Designing a minibinder for a putative manganese-dependent inorganic pyrophosphatase

The target is a putative manganese-dependent inorganic pyrophosphatase from Planctomycetaceae, possibly a single domain of it.

Target sequence: MGLKEQLQTTTVNKLNLRPATTIHKSATVREAVVKMRAAKLGCVIVVDDDDKAAGMFTEGMLRSAINESISVLDDSVEHQMVERLPWVLPTDGVGMVLEAMEEHNIRFIAVLDEDRHVVGITGQKSMMEFVAEMFPHEVMTQDATGVDLSTRKEGA

Starting binder: QKLKILIRLFYDLLKIYEKLEDIKDDIYESDDESSDDIMEKIDKGYKIIFKFFVKVLKMLMKIQQ

Predicted complex (target, then binder):
């Protein structure tokens, strides 16, 4: 099966999805920063009173907003978020993720169900990991001088 | 032979992406609060790596077709 066919037929639920970090739309940007740093994920999904996704806020957006005004930290995340967040269903093809990230130059895409409840987060890393898993380990071992990096990382 | 070179390049791009994440995690664990400029450069690095990853992926798809 070719690479193009796998991208078209593999569904998003087959990716290593990140658990989504969520925050209520009335929370402050400061609270969103705390959550992003605790999760070590540069993205938080903003939800409304019904726990439906209303937007997305990212570290990149934070840095841009702070460069304009430090007072943004005390603003509500609802005022700083992007409302038309990029999202896919778990049953959507992985190719949709790739196209969205390339076309919109984004790192993160929300995975939502049909009721717009948050299932998870995918993005650039999960896509790269997915493609890497398609190739046999024999290719990696043929570069054994580079593969000794695990020994170098240990500092032994 | 061209296929093996592209696959190797793809793995190298993933390793570089993971290294950027390691650096970001180290910055978060340090008390260096003046590191916002470095974090912005890391974010630009992610985008550059991913753009190159997409180019390699498209070349691989053409070879397999």
């Amino acid at each position: 099966m070719g690479l193009k066919e796998q991208l078209q037929t593999t569904t998003v639920n087959k990716l290593n999805l990140r658990p989504a970090t969520t925050i209520h739309k009335s929370a402050t940007v400061r609270e969103a920063v705390v959550k992003m740093r605790a999760a070590k994920l540069g993205c938080v999904i903003v939800v409304d009173d019904d726990d439906k996704a209303a937007g997305m806020f990212t570290e990149g957006m934070l840095r841009s907003a702070i460069n304009e005004s430090i007072s943004v930290l005390d603003d509500s995340v609802e005022h700083q978020m992007v409302e038309r967040l990029p999202w896919v269903l778990p049953t959507d093809g992985v190719g949709m993720v790739l196209e969205a990230m390339e076309e919109h130059n984004i790192r993160f895409i929300a995975v939502l169900d049909e009721d717009r409840h948050v299932v998870g987060i995918t993005g650039q890393k999960s896509m790269m990991e997915f493609v890497a898993e398609m190739f046999p380990h024999e290719v990696m071992t043929q570069d054994a001088t580079g593969v000794d990096l695990s020994t170098r990382k240990e500092g032994a | 032979q061209k296929l093996k070179i592209l696959i190797r390049l793809f793995y190298d791009l993933l390793k570089i992406y993971e290294k950027l994440e390691d650096i970001k995690d180290d910055i978060y664990e340090s008390d260096d609060e003046s590191s916002d400029d470095i974090m912005e450069k890391i974010d630009k690095g992610y985008k550059i790596i991913f753009k190159f990853f997409v180019k390699v992926l498209k070349m691989l798809m053409k070879i397999q077709q």

All structures and binding effects described here are computed predictions, not measurements.

Problem: In the first trial, how does I7N/E18Q rate as a change to the starting binder?

Solution: Neutral, by prediction. On the binder's first helix, Ile7 lies against the target's Phe135 and Val139, while Asn7 keeps only Phe135. Binder Glu18 sits near the like-charged target Glu129, and Gln18 removes that repulsion while hydrogen bonding to target Lys125. A small loss may offset a small gain. The starting design remains the incumbent, the design to beat.

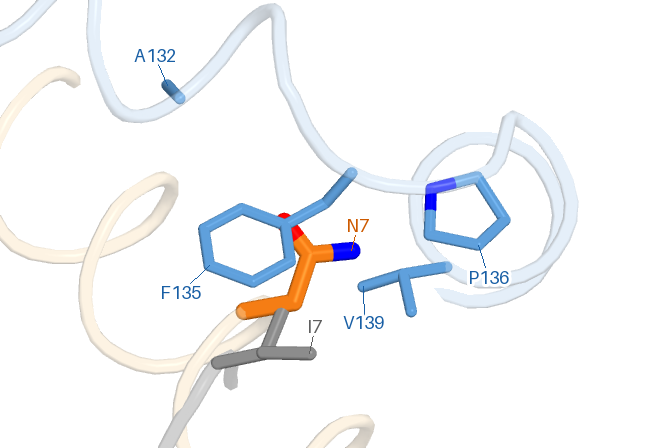
I7N near the target's Phe135 and Val139, with the old side chain in gray, the new one in orange and target residues in blue. The close-ups each come from a single predicted structure, whose polar contacts are dashed; the description keeps to bonds found in a majority of the models.

Problem: Is V54Y an upgrade or a downgrade?

Solution: Neither; the prediction is a sideways move. Val54, on the binder's second helix, only grazes the target's Leu98 and Glu102. The larger tyrosine rests against both, and binder Lys4 gains target Val139, but binder Lys58 loses its salt bridge to Glu102. The extra bulk seems to trade one interaction for another, and the incumbent stays.

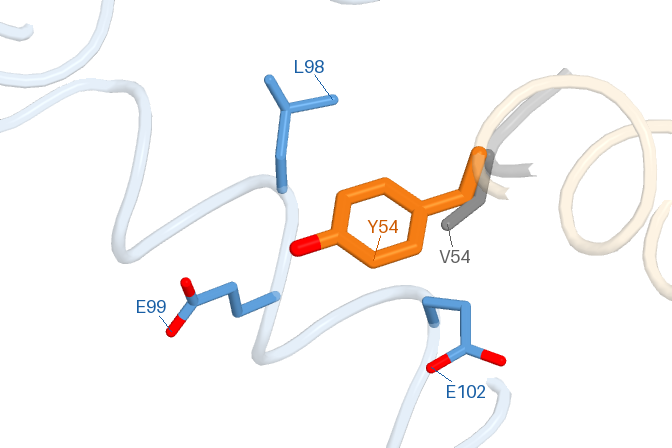
V54Y beside the target's Leu98, Glu99 and Glu102.

Problem: What does F10L/F50I do to affinity?

Solution: It is predicted to raise it. Leu10, on the first helix, keeps the phenylalanine's contact with target Val131 and adds Phe135. Ile50, on the second, keeps target Met101 and Gln124 and exchanges Leu98 for Arg107. Binder Phe53 picks up Leu98, and binder Glu21 forms a salt bridge with Arg107. Smaller aliphatic side chains may let the helices settle more snugly, though neither substitution can be credited alone. This becomes the incumbent.

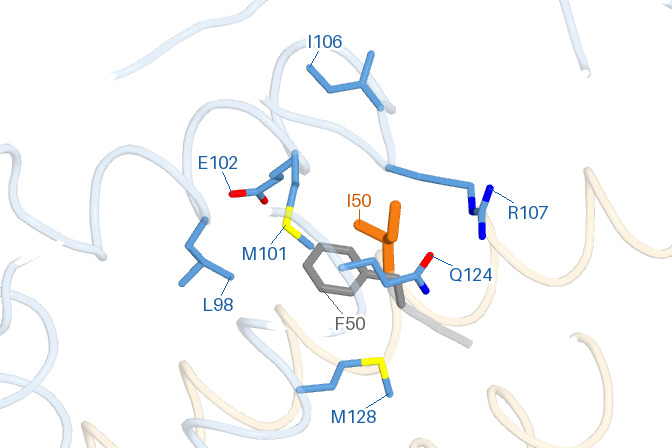
F50I among the target's Leu98, Met101, Arg107 and Gln124.

Problem: What is the verdict on V54I?

Solution: Neutral, as modelled. Isoleucine leans on target Glu102 just as valine now does, so its extra carbon finds no new partner. Elsewhere, binder Leu14 gains target Glu129 and binder Glu21 loses its bridge to Arg107. The incumbent keeps Val54.

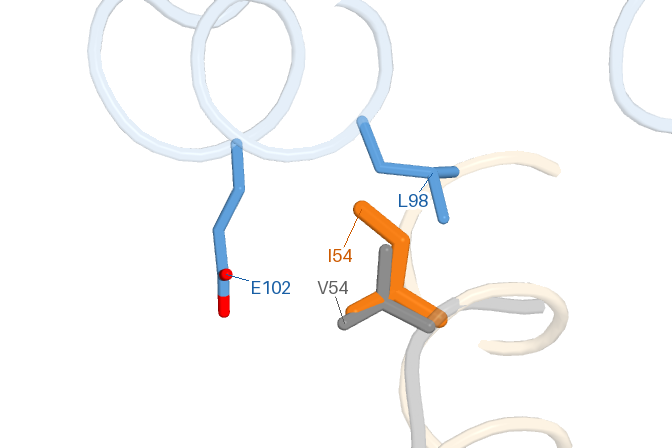
V54I next to the target's Leu98 and Glu102.

Problem: Is there any binding benefit from M39A?

Solution: No benefit and no harm are predicted. Met39, on the binder's second helix, lies along target Arg63, which alanine can scarcely reach. Meanwhile, binder Tyr17 gains a hydrogen bond to target Arg107, and binder Glu21 switches from Arg107 to Arg18. The methionine contact appears dispensable, but the incumbent is unchanged.

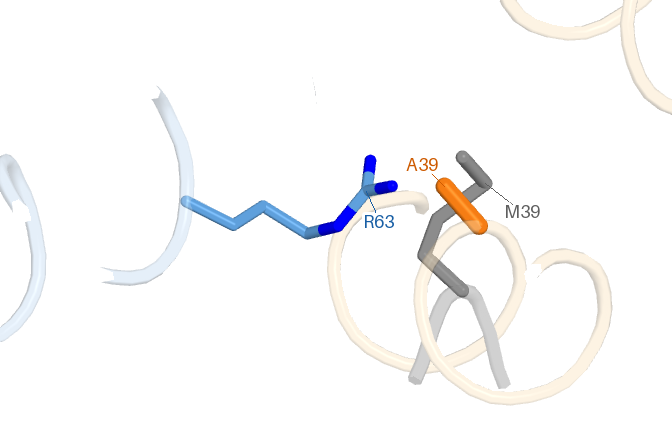
M39A beside the target's Arg63.

Problem: Should Y17N/Y46N/M61L be a worry for binding?

Solution: Yes, binding is predicted to worsen greatly. Binder Tyr17 spreads across the target's Gln124, Lys125 and Met128; Asn17 hydrogen bonds to Gln124 and touches Met128 but loses Lys125. Asn46 still meets target Arg107, without the backbone hydrogen bond that Tyr46 makes to Gln124. Leu61 keeps target Leu3 and Lys4 and adds Leu7. Replacing broad rings with small polar groups is the likeliest cost, though the substitutions are not separated. The incumbent stands.

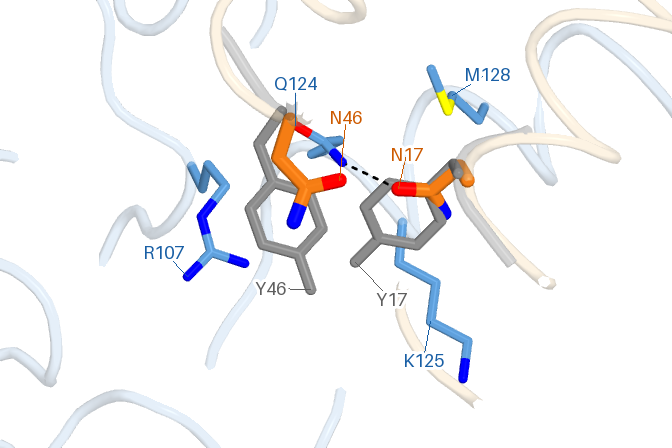
Y17N and Y46N around the target's Arg107, Gln124, Lys125 and Met128.

Problem: How does Y11P/V54A rate?

Solution: Very harmful, according to the prediction. Tyr11, on the binder's first helix, rests on target Ala132 and hydrogen bonds to its backbone. Proline gives up both interactions and touches Val139 instead, while Ala54 loses target Glu102. Proline also lacks the backbone NH that a helix needs, which makes it the main suspect, although the alanine may contribute. Neither is kept.

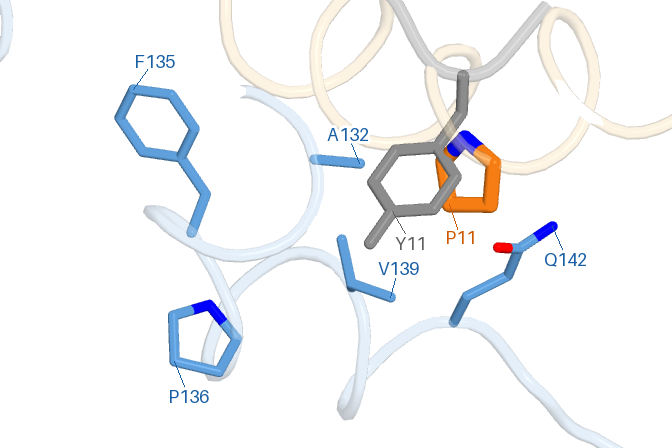
Y11P near the target's Ala132, Phe135 and Val139.

Problem: Is Y11H an upgrade or a downgrade?

Solution: A predicted upgrade. Histidine keeps the contact with target Ala132, adds His137, and replaces tyrosine's hydrogen bond to the Ala132 backbone with bonds to the backbone of Phe135 and His137. Binder Leu10 also reaches Ala132, and binder Glu21 gains a bridge to target Arg18. A compact ring whose nitrogens can donate and accept hydrogen bonds seems well matched to this exposed backbone. The credit belongs to this lone substitution, which joins F10L/F50I in the incumbent.

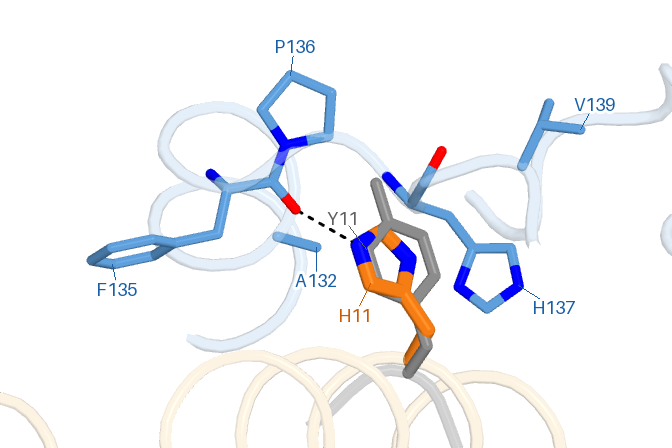
Y11H with the target's Ala132, Phe135, Pro136 and His137.

Problem: What does F53V/V54K do to affinity?

Solution: It sharply reduces the predicted affinity. Phe53, on the binder's second helix, sits in a hydrophobic patch formed by the target's Leu98, Met127, Met128 and Val131. Valine reaches only Met128. Lys54 adds a salt bridge to target Glu102, but an exposed ion pair probably cannot repay so much lost burial. The incumbent holds.

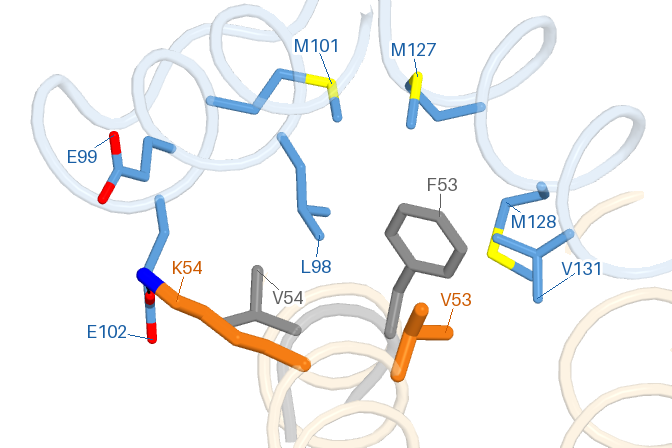
F53V and V54K facing the target's Leu98, Glu102, Met127, Met128 and Val131.

Problem: What is the verdict on F53S/L57I?

Solution: Detrimental, as computed. Ser53 retains only target Met128 and puts a small polar group in the hydrophobic patch. One helical turn along, Ile57 keeps the leucine's contacts with target Leu98 and Val131 but loses Leu3. Both changes thin the nonpolar packing, which plausibly explains the drop, and neither is carried forward.

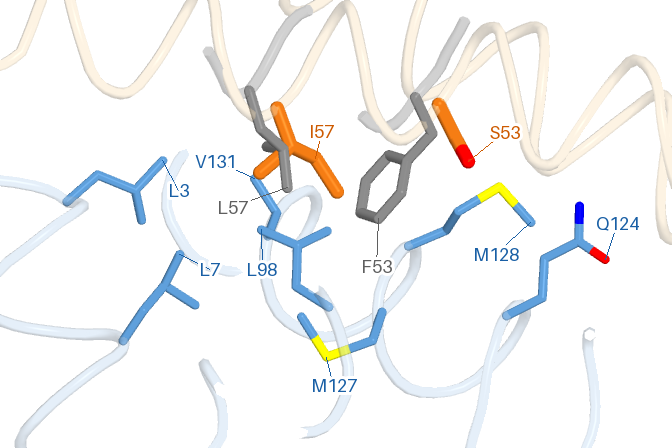
L57I and F53S against the target's Leu3, Leu98, Met128 and Val131.

Problem: Does L57M bring any binding benefit?

Solution: The prediction shows neither benefit nor harm. Methionine preserves the contacts with target Leu3, Leu98 and Val131 and extends to Leu7, while binder Phe53 gains target Met101. A flexible hydrophobic chain appears to serve as well as leucine here, and the added contacts bring no clear gain. The incumbent keeps Leu57.

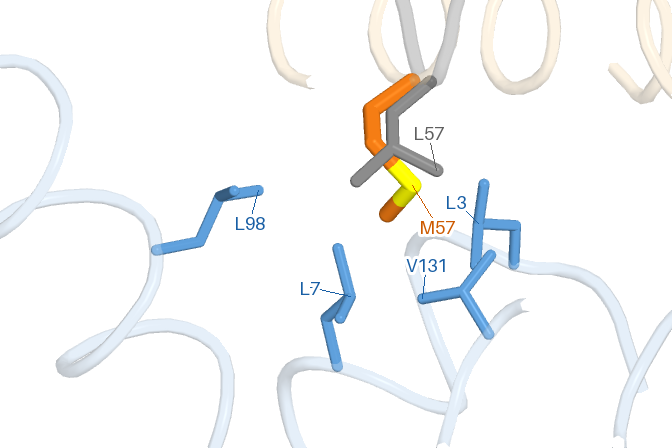
L57M among the target's Leu3, Leu7, Leu98 and Val131.

Problem: Is L10A/D31M cause for concern?

Solution: Yes, binding is expected to weaken. Binder Leu10 nestles among the target's Val131, Ala132 and Phe135, whereas alanine only brushes Val131. Asp31, in the binder's loop, hardly meets target Arg37, and Met31 finds no lasting partner. The space left at position 10 is the more plausible cause, since the loop residue has little contact to lose. The incumbent stays.

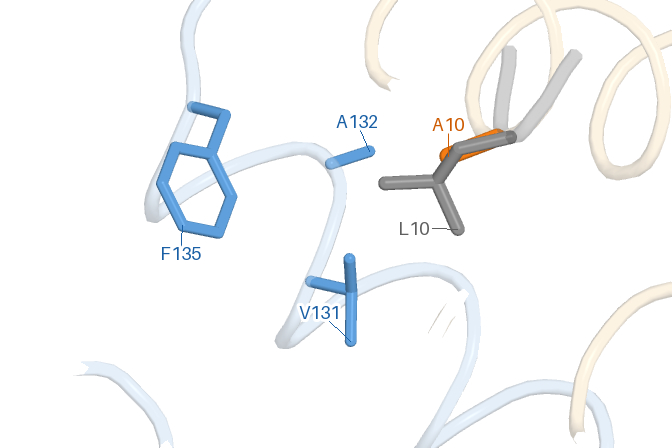
L10A near the target's Val131, Ala132 and Phe135.

Problem: How does D31N rate?

Solution: Most likely neutral, going by the prediction. Asparagine, like aspartate, makes only glancing contact with target Arg37. Removing the charge has no evident effect, which suggests that this loop position contributes little. The incumbent keeps Asp31.

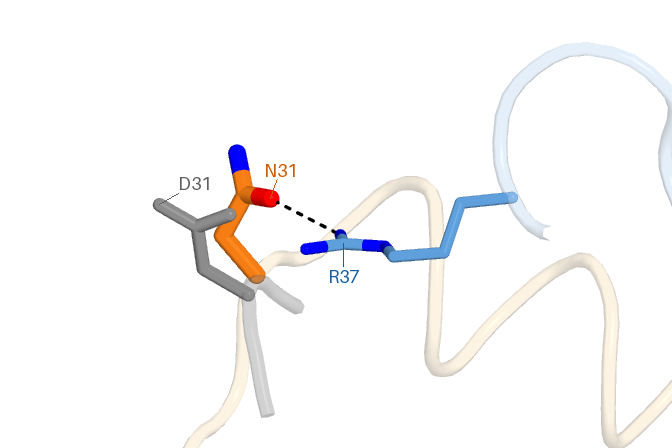
D31N beside the target's Arg37.

Problem: Is D32E/L57K an upgrade or a downgrade?

Solution: A predicted downgrade. Neither aspartate nor glutamate at binder loop position 32 engages the target steadily. Lys57 holds on to target Leu3 but loses Leu98 and Val131, and binder Lys47 loses its interactions with target Asn105 and Arg107. With methionine tolerated at position 57, the likely trouble is a charge on a hydrophobic surface. The incumbent is retained.

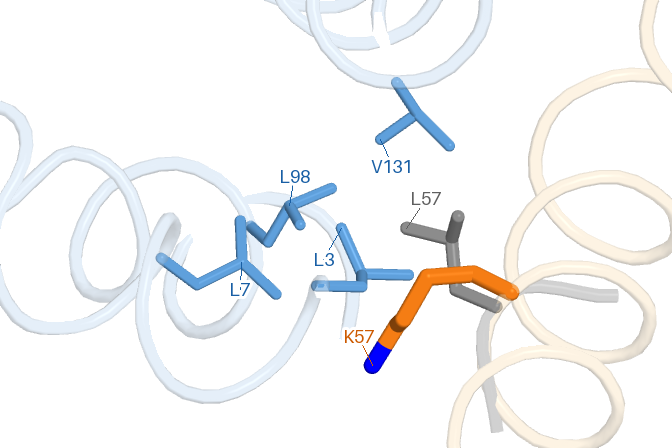
L57K facing the target's Leu3, Leu7, Leu98 and Val131.

Problem: What does L14I/L60F do to affinity?

Solution: It lowers it a great deal, by prediction. Ile14, on the first helix, keeps target Met128 and adds Ala132. Phe60, on the second, meets the same target Leu3 and Phe135 as leucine does. These contacts do not explain the drop, but the neighbors offer a clue: binder Leu10 loses Val131 and Ala132, and His11 loses Ala132. The branched isoleucine or the bulky ring may be displacing them. Both substitutions are dropped.

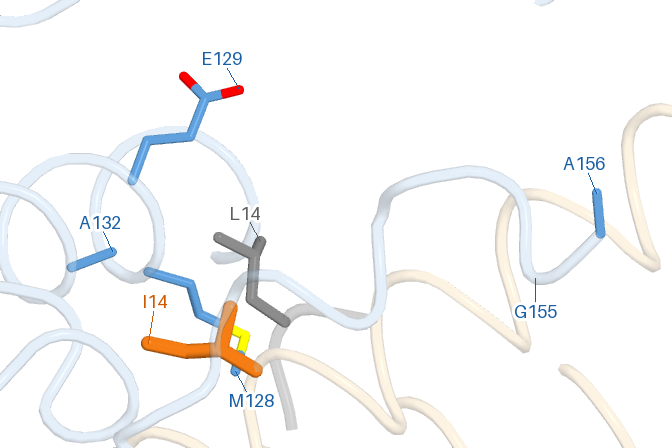
L14I beside the target's Met128, Glu129 and Ala132.

Problem: What is the verdict on H11Y/E40K/F53M?

Solution: Strongly detrimental in the model, and the binder shifts on the target. The restored Tyr11 touches only target Val139, giving up histidine's hydrogen bonds to the Phe135 and His137 backbone. Position 40 stays marginal, skimming target Asn67 instead of Arg63. Met53 reaches target Met101 and Met128 but leaves Leu98, Met127 and Val131. Weakening an anchor on each helix could account for the shift. The incumbent stands.

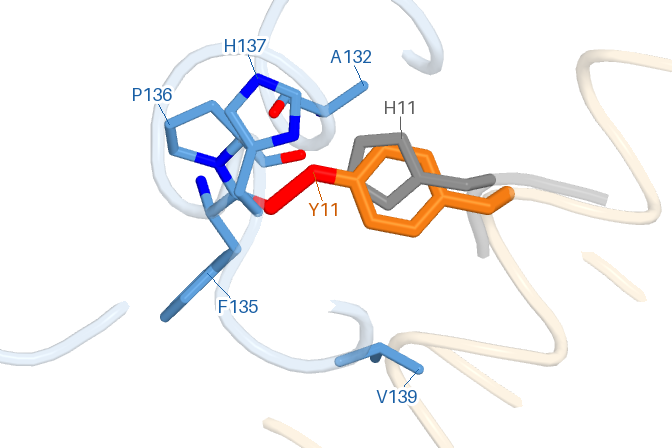
H11Y near the target's Ala132, Phe135, His137 and Val139.

Problem: Is there any binding benefit from Y46F?

Solution: None is predicted, and no harm either. Phe46 still lies against target Arg107, and the hydrogen bond to Gln124 survives because it uses the binder's backbone. The hydroxyl therefore seems unnecessary, while the earlier asparagine result is consistent with the ring mattering. The incumbent keeps Tyr46.

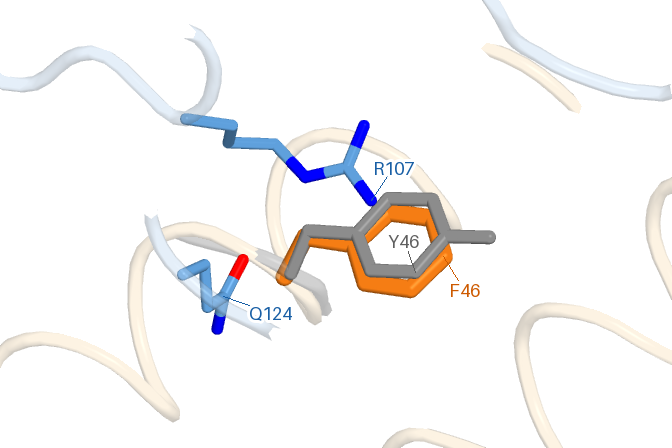
Y46F with the target's Arg107 and Gln124.

Problem: Should I7M/D43H/L60R be a worry?

Solution: Yes, modelled binding is much worse. Met7 adds target Val131 to its Phe135 contact. His43, on the second helix, rests on target Glu59, ending aspartate's repulsion there but also its salt bridge to Arg63. Arg60 keeps target Leu3 and trades Phe135 for a salt bridge to Glu138. Binder Leu10 loses Val131, Ala132 and Phe135, so disruption of that hydrophobic cluster may be the cost, though no single substitution can be blamed. The incumbent holds.

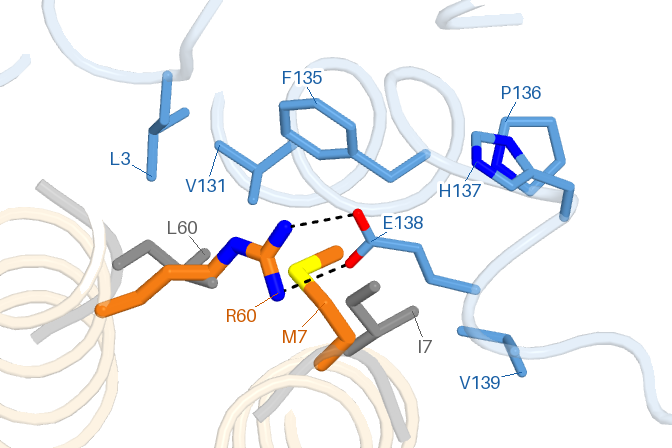
I7M and L60R around the target's Leu3, Val131, Phe135 and Glu138.

Problem: How does L3F/L14K/D43L rate?

Solution: Beneficial, by prediction. The binder's Leu3 has no stable partner, but Phe3 reaches target Phe135. Lys14 keeps target Met128 and extends along Glu129 and Ala132, its long chain offering packing surface and its charge plausibly suiting the acidic neighbor. Leu43 gives up both the Arg63 salt bridge and the Glu59 repulsion, and lies against both target side chains. Binder Leu10 loses Ala132 and Phe135 but keeps Val131. The gain belongs to the set, which becomes the incumbent.

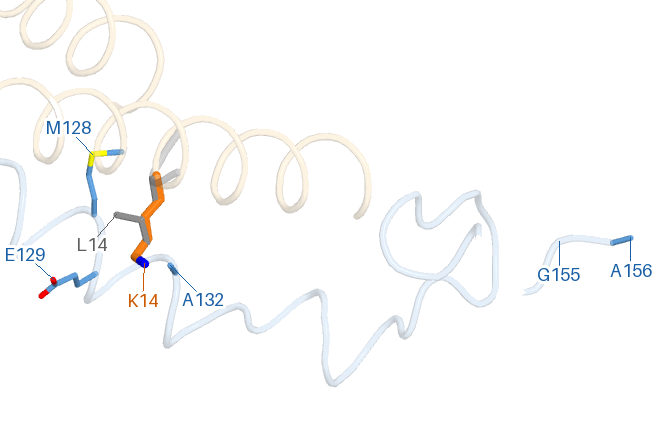
L14K alongside the target's Met128, Glu129 and Ala132.

That last incumbent is the best design overall. It carries L3F/F10L/Y11H/L14K/D43L/F50I and is predicted to bind far better than the start, with a confidently modelled interface.

Final binder: QKFKILIRLLHDLKKIYEKLEDIKDDIYESDDESSDDIMEKILKGYKIIIKFFVKVLKMLMKIQQ

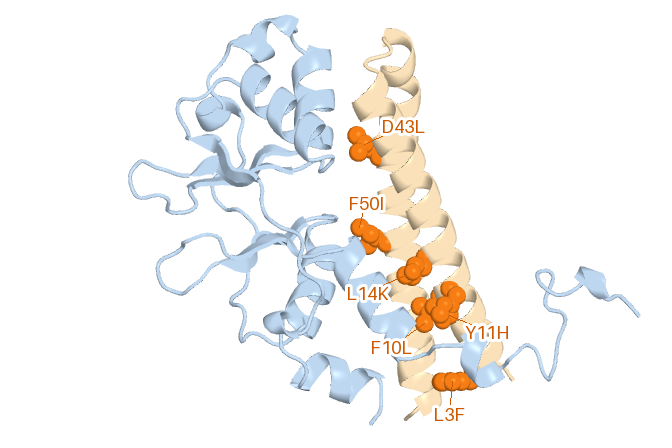
The final complex, with the target in pale blue, the binder in pale orange and side chains that differ from the start as orange spheres.

For this target, the predictions favor a well-filled hydrophobic center. Binder position 53 appears to need a large ring such as phenylalanine against the target's Leu98, Met127, Met128 and Val131, with leucine or methionine at 57. Leucine at 10 and isoleucine at 50 are favored as a pair. The clearest single preference is histidine at 11, hydrogen bonding to the target backbone at Phe135 and His137.

Around that center, the predictions favor keeping aromatic rings at binder position 17, over target Gln124, Lys125 and Met128, and at 46, against target Arg107, where tyrosine and phenylalanine both serve. Binder Phe3, Lys14 and Leu43 are favored as a group. Binder positions 31, 39 and 54 tolerate the single substitutions tried without gaining from them.

The changes to avoid, all seen in combinations, are shrinking binder positions 10, 17, 46 or 53, putting proline at 11, placing a charge at 57, and replacing Leu60 with phenylalanine or arginine. In these predictions, a new salt bridge does not make up for lost hydrophobic packing.